Mutational analysis of a minibinder against a DjlA domain protein

The target was a co-chaperone DjlA N-terminal domain-containing protein from Hyphomicrobiales, possibly represented here by a single domain.

Target sequence: MFERFRAFLEGLTGSAAQIERGDPRVAVIGLCFQVMEADGKIRSSERRKMRAIIKEYYQLDDSALNALVAAGETAESEAIDFYQFTAEIKRHFAEEQCIELVGMLWEIVYADGERSEMEDHVIWRIADLLGVSGRDRVLKRQEVVAKIDGEEDTGGQQES

Starting minibinder, 64 residues: EREEEARRLLRAFRRYMMRRYRRRARAAGRSSGARRRFFEEFRRYYLDELRHFMEWLRDRMRRQ

Modelled complex:
């Protein structure tokens, strides 16, 4: 999963230095900021998690990461809505990659084990705009939650 | 309890949309024409997002 998705993204541009408004990587960051701000402020844990995921996904050094994140933050600050971001992403991503992107958004908002209902709604809305089926949303969210519970808990979480 | 949660979430949605309005209004052009175009675009966006939020909220309330 992660390896195929990462290899695909790395192959799109061939270079992390190519950052423009039509760049799908900028749109991905824009969506990340839209989700992180859903409850009125960006938590430092969310920002750190977003940067870590993006750095690993695109295999960036810190300079390229900072430039890409700044471009995405600027694009988000100028957008009225996020239709342009989701449309740009759909032009470049197959269905499976859109599902993985939605999973990434959940990983970011669950970074410290806290999440808001507005973050849940915004992710659900983005997934709708990306054309991710209701079934795939549920399955991917369950996968992400199980991954985080396995990382955070002492092992008792699986009991009902 | 469900009614109070629904009201709380609606308030959160309104606050979220108001923050987005304020940030985007500052970026819009200052002419009356640019401000009017921005308002009309944002109104359409708001109404569409409200419809989807209400669908999401109803589904969330039903799962309990």
């Amino acid at each position: 999963m992660f390896e195929r998705f990462r290899a695909f993204l790395e192959g799109l541009t061939g270079s992390a230095a190519q950052i423009e408004r039509g760049d799908p990587r900028v749109a991905v960051i824009g969506l990340c900021f839209q989700v992180m701000e859903a409850d009125g402020k960006i938590r430092s844990s969310e920002r750190r998690k977003m940067r870590a995921i993006i750095k690993e996904y695109y295999q960036l050094d810190d300079s390229a990461l900072n430039a890409l994140v700044a471009a995405g933050e600027t694009a988000e600050s100028e957008a009225i809505d996020f239709y342009q971001f989701t449309a740009e992403i759909k032009r470049h991503f197959a269905e499976e990659q859109c599902i993985e992107l939605v999973g990434m958004l959940w990983e970011i908002v669950y970074a410290d084990g806290e999440r808001s209902e507005m973050e849940d709604h915004v992710i659900w809305r983005i997934a709708d705009l990306l054309g991710v089926s209701g079934r795939d949303r549920v399955l991917k969210r369950q996968e992400v939650v199980a991954k985080i519970d396995g990382e955070e808990d002492t092992g008792g979480q699986q009991e009902s | 309890e469900r009614e109070e949660e629904a009201r709380r979430l609606l308030r959160a949605f309104r606050r979220y949309m108001m923050r987005r309005y304020r940030r985007r209004a500052r970026a819009a052009g200052r002419s009356s024409g640019a401000r009017r175009r921005f308002f009309e675009e944002f109104r359409r966006y708001y109404l569409d997002e409200l419809r989807h939020f209400m669908e999401w909220l109803r589904d969330r309330m039903r799962r309990q």

The target site comprised an acidic region around E37 and E76, loops carrying G40 and I80, and helical surface including Y83, E117, M118, H121, W124, R125 and D128. The binder's first helix presented arginines to the glutamates and nonpolar groups to M118, while its second ran from target I80 past Y83 to W124.

All structures and binding effects described here came from computation rather than experiment. Each step introduced mutations into the template, meaning the best binder so far, and was judged against it.

1. Mutating R to K at position 20 and R to Q at position 24 left predicted affinity about the same. Both arginines gave up salt bridges to target E76, although Q24 still hydrogen-bonded to the backbone of target A79. Binder R23, which also paired with E76, may have cushioned the loss. The starting design remained the template.

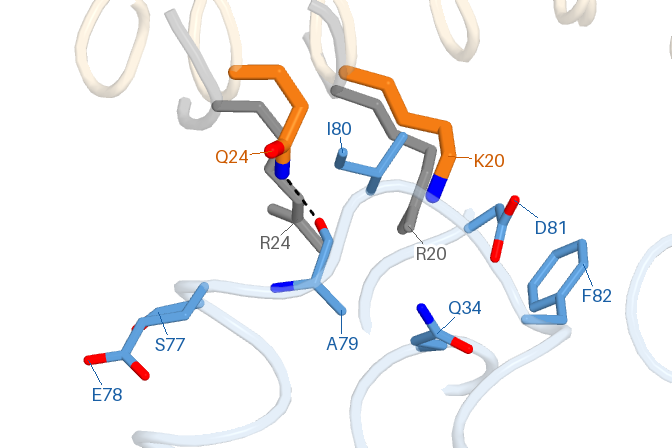
R to K at position 20 and R to Q at position 24, with old side chains gray, new ones orange, and target residues, including Q34, A79 and I80, blue. Dashes in these pictures mark polar contacts in a single prediction; the text follows the consensus of the predictions, so the two can differ.

2. The combination of E to S at position 49 and F to M at position 53 was computed to be unfavorable. Serine hydrogen-bonded to target R125 but lacked the glutamate's salt bridge there and its hydrogen bond to target Y83, a plausible cost. Methionine still lay against target H121.

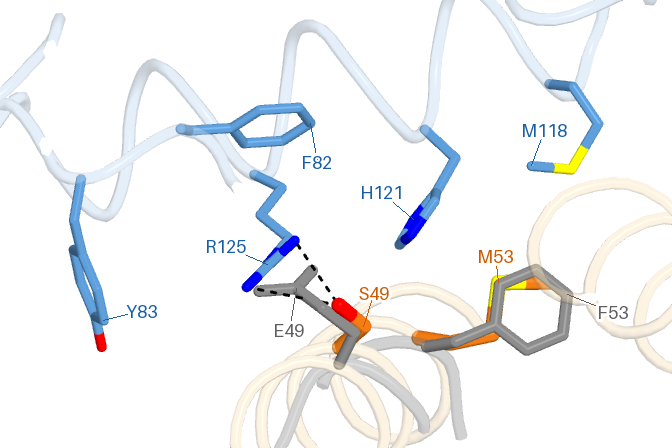
E to S at position 49 and F to M at position 53, near target Y83, H121 and R125.

3. With R to L at position 24 and F to Q at position 53, the design was predicted to bind far more weakly. It could not be placed reliably on the target, so its contacts were unknown. Leucine could not have reproduced the arginine's polar bonds to target E76 and A79, and glutamine offered target H121 no aromatic ring.

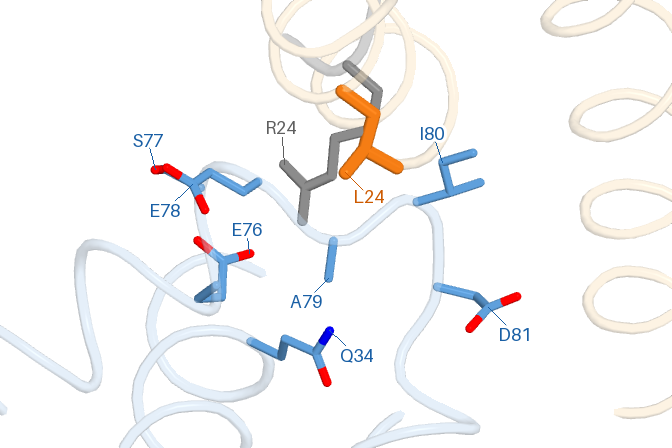
R to L at position 24, with the variant superimposed on the earlier pose, near target E76, A79 and I80.

4. Changing R to K at position 24 and E to R at position 55 was predicted to strengthen binding. Lysine preserved the salt bridge to target E76 and the backbone hydrogen bonds to E76 and A79. Whereas E55 had made no lasting contact, R55 rested on target W124 and paired with target D128, a likely but unisolated source of the gain. This design became the template.

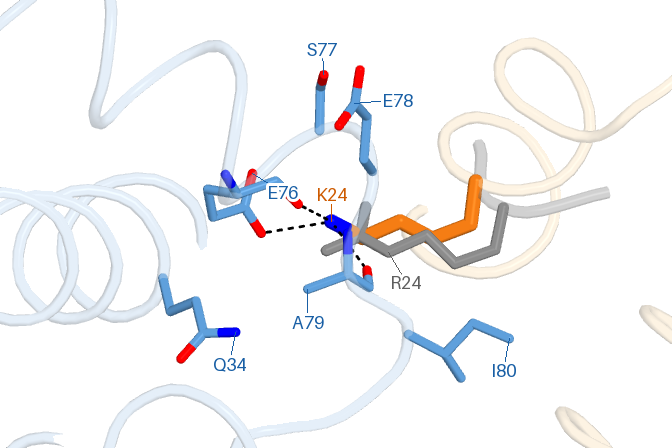
R to K at position 24, beside target E76, A79 and I80.

5. Predicted affinity was lower after Y to N at position 16 and R to K at position 20. Asparagine traded the ring's packing against target A38, M118 and V122 for a hydrogen bond to the A38 backbone. Lysine lost the arginine's bonds to target E76 and I80, so either mutation could have contributed.

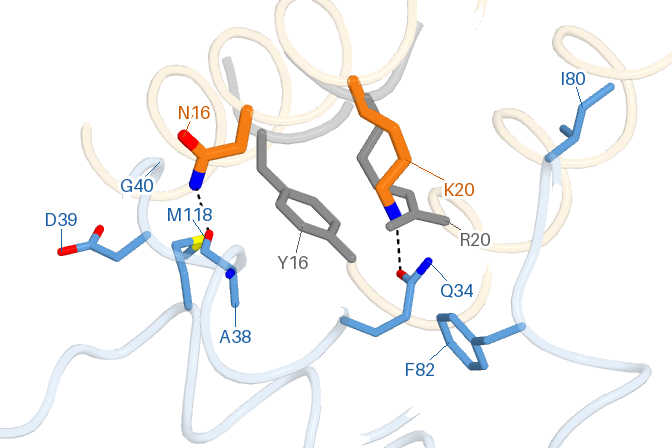
Y to N at position 16 and R to K at position 20, among target A38, I80 and M118.

6. Mutating R to N at both positions 19 and 55 was predicted to weaken binding. N19 lost the hydrogen bond to the backbone of target A38, and N55 engaged neither target W124 nor D128. Asparagine probably lacked the necessary reach and charge.

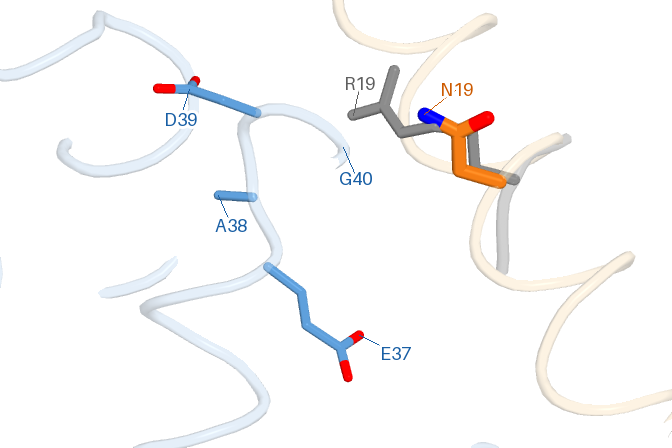
R to N at position 19, facing target residues E37 to G40.

7. A design with E to A at position 3 and H to A at position 52 was predicted to bind more tightly. Position 3 had no persistent target contact before or after. A52 gave up the histidine's hydrogen bond to target R125 but stayed against it, while binder Y45 and E49 gained contacts with target Y83. The smaller residue may have let the helix settle, though alanine at either position could also have stabilized helical structure. Both mutations entered the template.

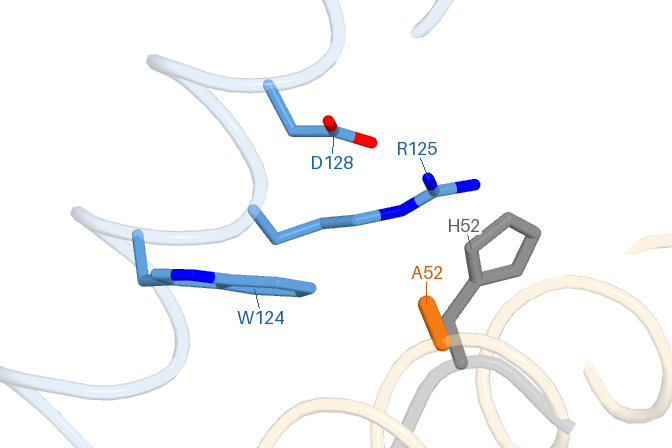
H to A at position 52, near target W124, R125 and D128.

8. Together, L to Y at position 9 and F to R at position 13 were computed to be strongly unfavorable. Tyrosine kept the leucine's contact with target E117, but arginine only grazed target M118, where phenylalanine had packed. A charged group probably suited that nonpolar side chain poorly.

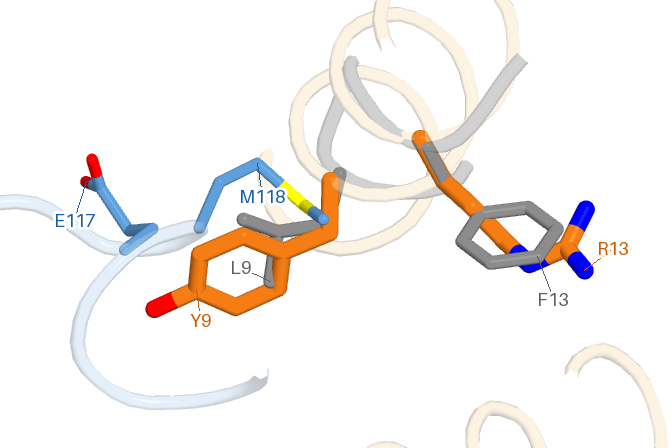
L to Y at position 9 and F to R at position 13, beside target E117 and M118.

9. After R to L at position 19 and A to T at position 52, predicted affinity was much lower. Leucine lost the hydrogen bond to target A38. Threonine still touched target R125, but binder Y45 and E49 no longer packed against target Y83. Its branched side chain may have disturbed the helix locally.

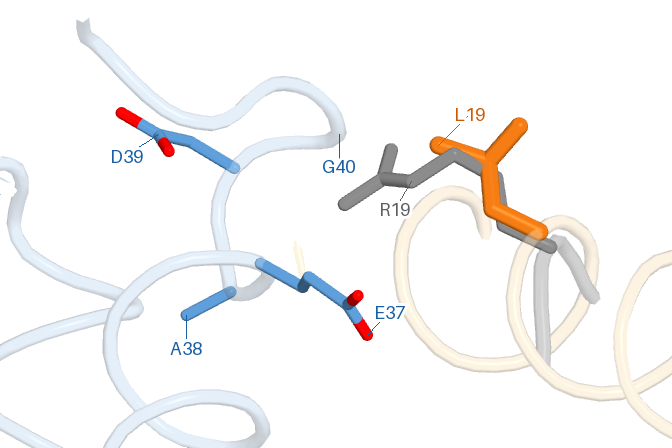
R to L at position 19, near target A38 and G40.

10. Pairing Y to L at position 16 with R to K at position 19 was computed to be roughly neutral, and the template was retained. Leucine touched target A38 but no longer M118 or V122, and lysine shifted the backbone hydrogen bond from target A38 to G40. New packing of binder F53 against M118 may have compensated.

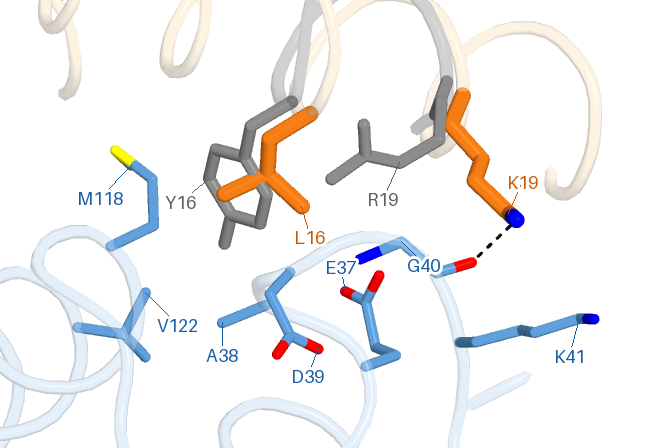
Y to L at position 16 and R to K at position 19, with target A38, G40, M118 and V122.

11. The variant with R to K at position 19 and F to Y at position 38 was expected to be a much weaker binder. Lysine again bonded to target G40 instead of A38, and tyrosine, like phenylalanine, lay against target I80. These contacts did not explain so large a loss, although step 10 cast some suspicion on the added hydroxyl rather than the lysine.

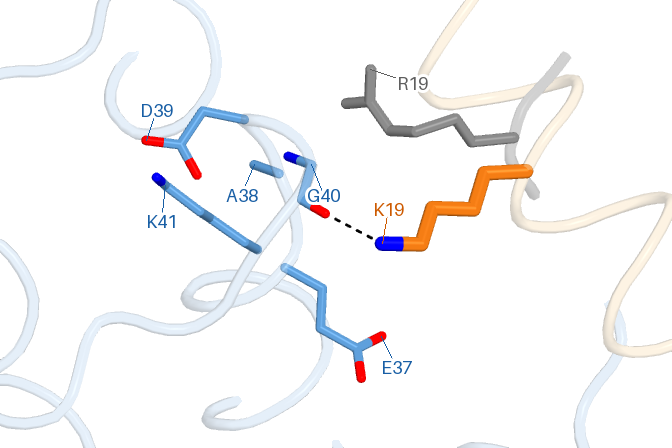
R to K at position 19, alongside target residues E37 to K41.

12. Introducing L to K at position 9 and D to E at position 48 was predicted to weaken binding. K9 gained a salt bridge to target E117 as binder R8 lost its own, suggesting a mere exchange of partners. E48 gave up the aspartate's contact with target Y83, and binder R55 lost its pairing with target D128.

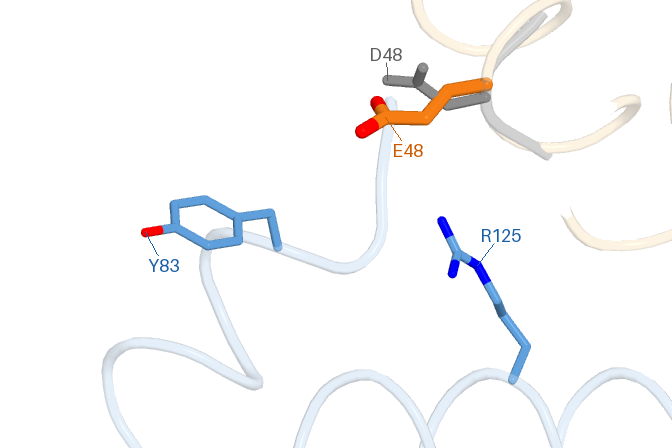
D to E at position 48, near target Y83 and R125.

13. With F to K at position 53 and R to W at position 60, the design was predicted to bind more weakly. Position 60 went from marginal contact with target E117 to none that lasted. K53 remained against target H121, but binder W56 lost that residue and binder A12 lost target M118, suggesting looser packing nearby.

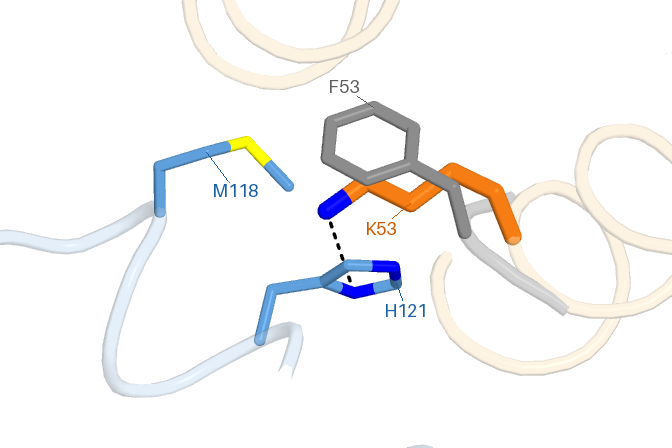
F to K at position 53, beside target M118 and H121.

14. Mutating R to G at position 8 and K to E at position 24 was computed to be highly unfavorable. Their respective salt bridges to target E117 and E76 disappeared, as did the lysine's backbone hydrogen bonds, and binder F38, E41 and F42 parted from target I80. Glutamate was probably repelled by this acidic region, and glycine may have destabilized the helix.

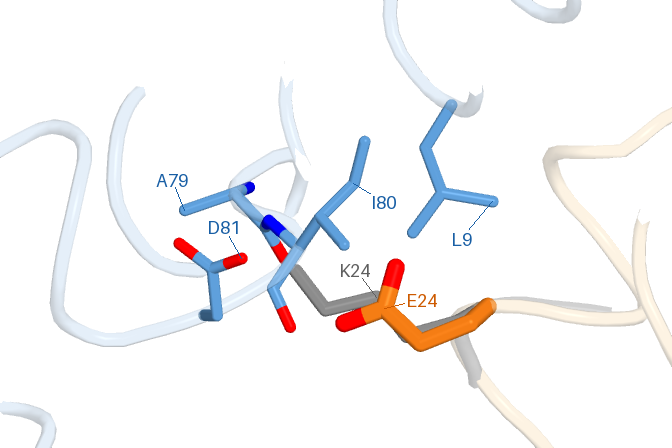
K to E at position 24, with the old binder superimposed on the new pose, near target A79, I80 and D81.

15. Predicted affinity was essentially unchanged by Y to L at position 16 and R to T at position 19, so the template stood. Leucine retained only target A38 among the tyrosine's partners, and threonine made no stable contact. The arginine's hydrogen bond to A38 thus appeared dispensable, at least alongside L16.

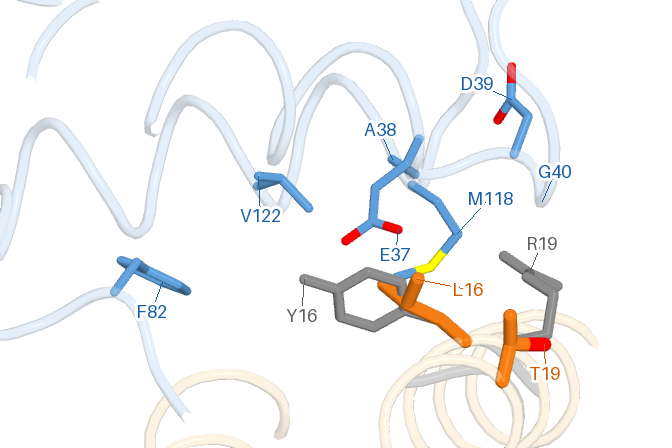
Y to L at position 16 and R to T at position 19, near target A38, G40 and M118.

16. Changing R to N at position 23 and K to H at position 24 was expected to give a weaker binder. Histidine preserved the backbone hydrogen bonds to target E76, S77 and A79, but both positions lost salt bridges to E76, and position 23 also lost target E37. Positive charge therefore seemed to matter beyond hydrogen bonding alone.

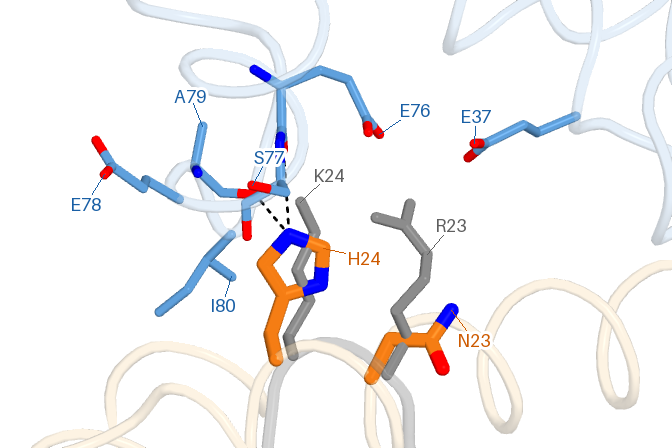
R to N at position 23 and K to H at position 24, with target E37, E76 and A79.

17. Predicted affinity was lower with F to L at position 13 and R to H at position 55. Leucine scarcely reached the phenylalanine's partner, target M118, while histidine lost the arginine's contacts with target W124 and D128. Both replacements may have been too short.

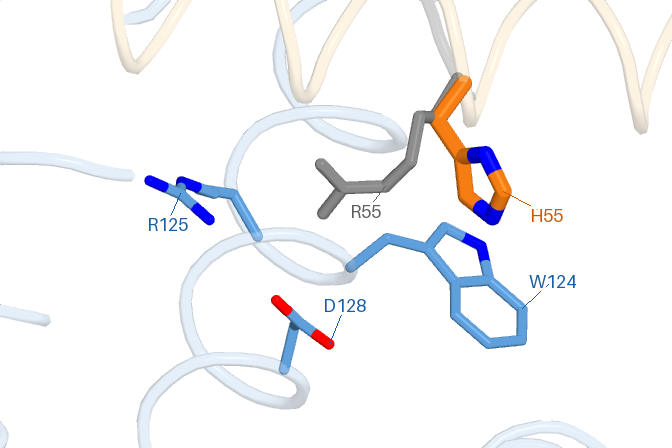
R to H at position 55, facing target W124, R125 and D128.

18. The mutations R to H at position 19 and F to L at position 38 were computed to be unfavorable. Histidine lost the hydrogen bond to target A38, leucine maintained contact with target I80, and binder E49 ceased packing against target Y83. The contacts did not single out a cause.

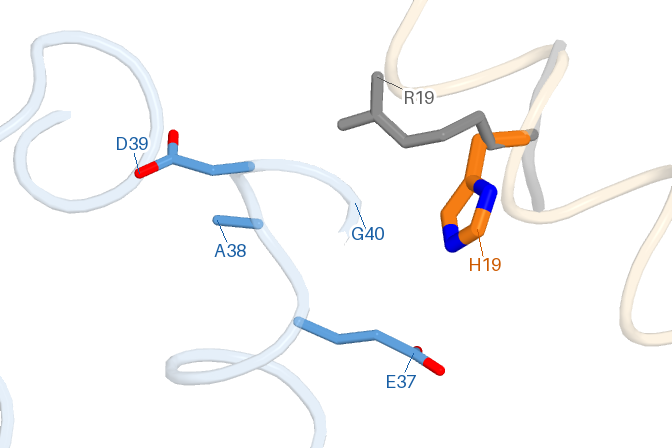
R to H at position 19, beside target residues E37 to G40.

The best design was the template from step 7, predicted to bind far more tightly than the starting minibinder. It carried E to A at position 3, R to K at position 24, H to A at position 52 and E to R at position 55.

Final sequence: ERAEEARRLLRAFRRYMMRRYRRKARAAGRSSGARRRFFEEFRRYYLDELRAFMRWLRDRMRRQ

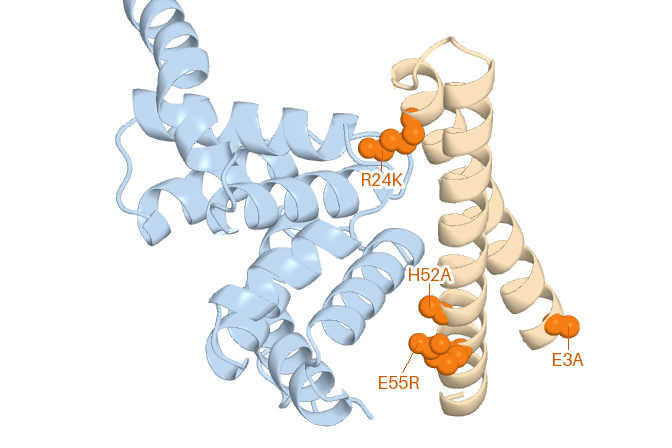
The final complex, with the target pale blue, the binder pale orange and side chains differing from the start as orange spheres.

Because mutations came in pairs, preferences at individual positions remained inferences. The predictions favored long, positively charged side chains opposite the target's acids: binder R8 at target E117, binder R20, R23 and K24 around target E76, and binder R55 at target D128. They also favored aromatic packing, with binder F13 on target M118, binder F38, F42 and Y45 around target I80, and binder F53 and W56 on target H121. Near target Y83 and R125, the preferred binder residues were acidic D48 and E49 and a small alanine at position 52.

Position 16 accepted tyrosine or leucine, and with leucine there, position 19 tolerated lysine or threonine. The predictions disfavored designs that placed charge at binder positions 13 or 53, made position 24 acidic or nonpolar, shortened R23, E49 or R55, or replaced F38.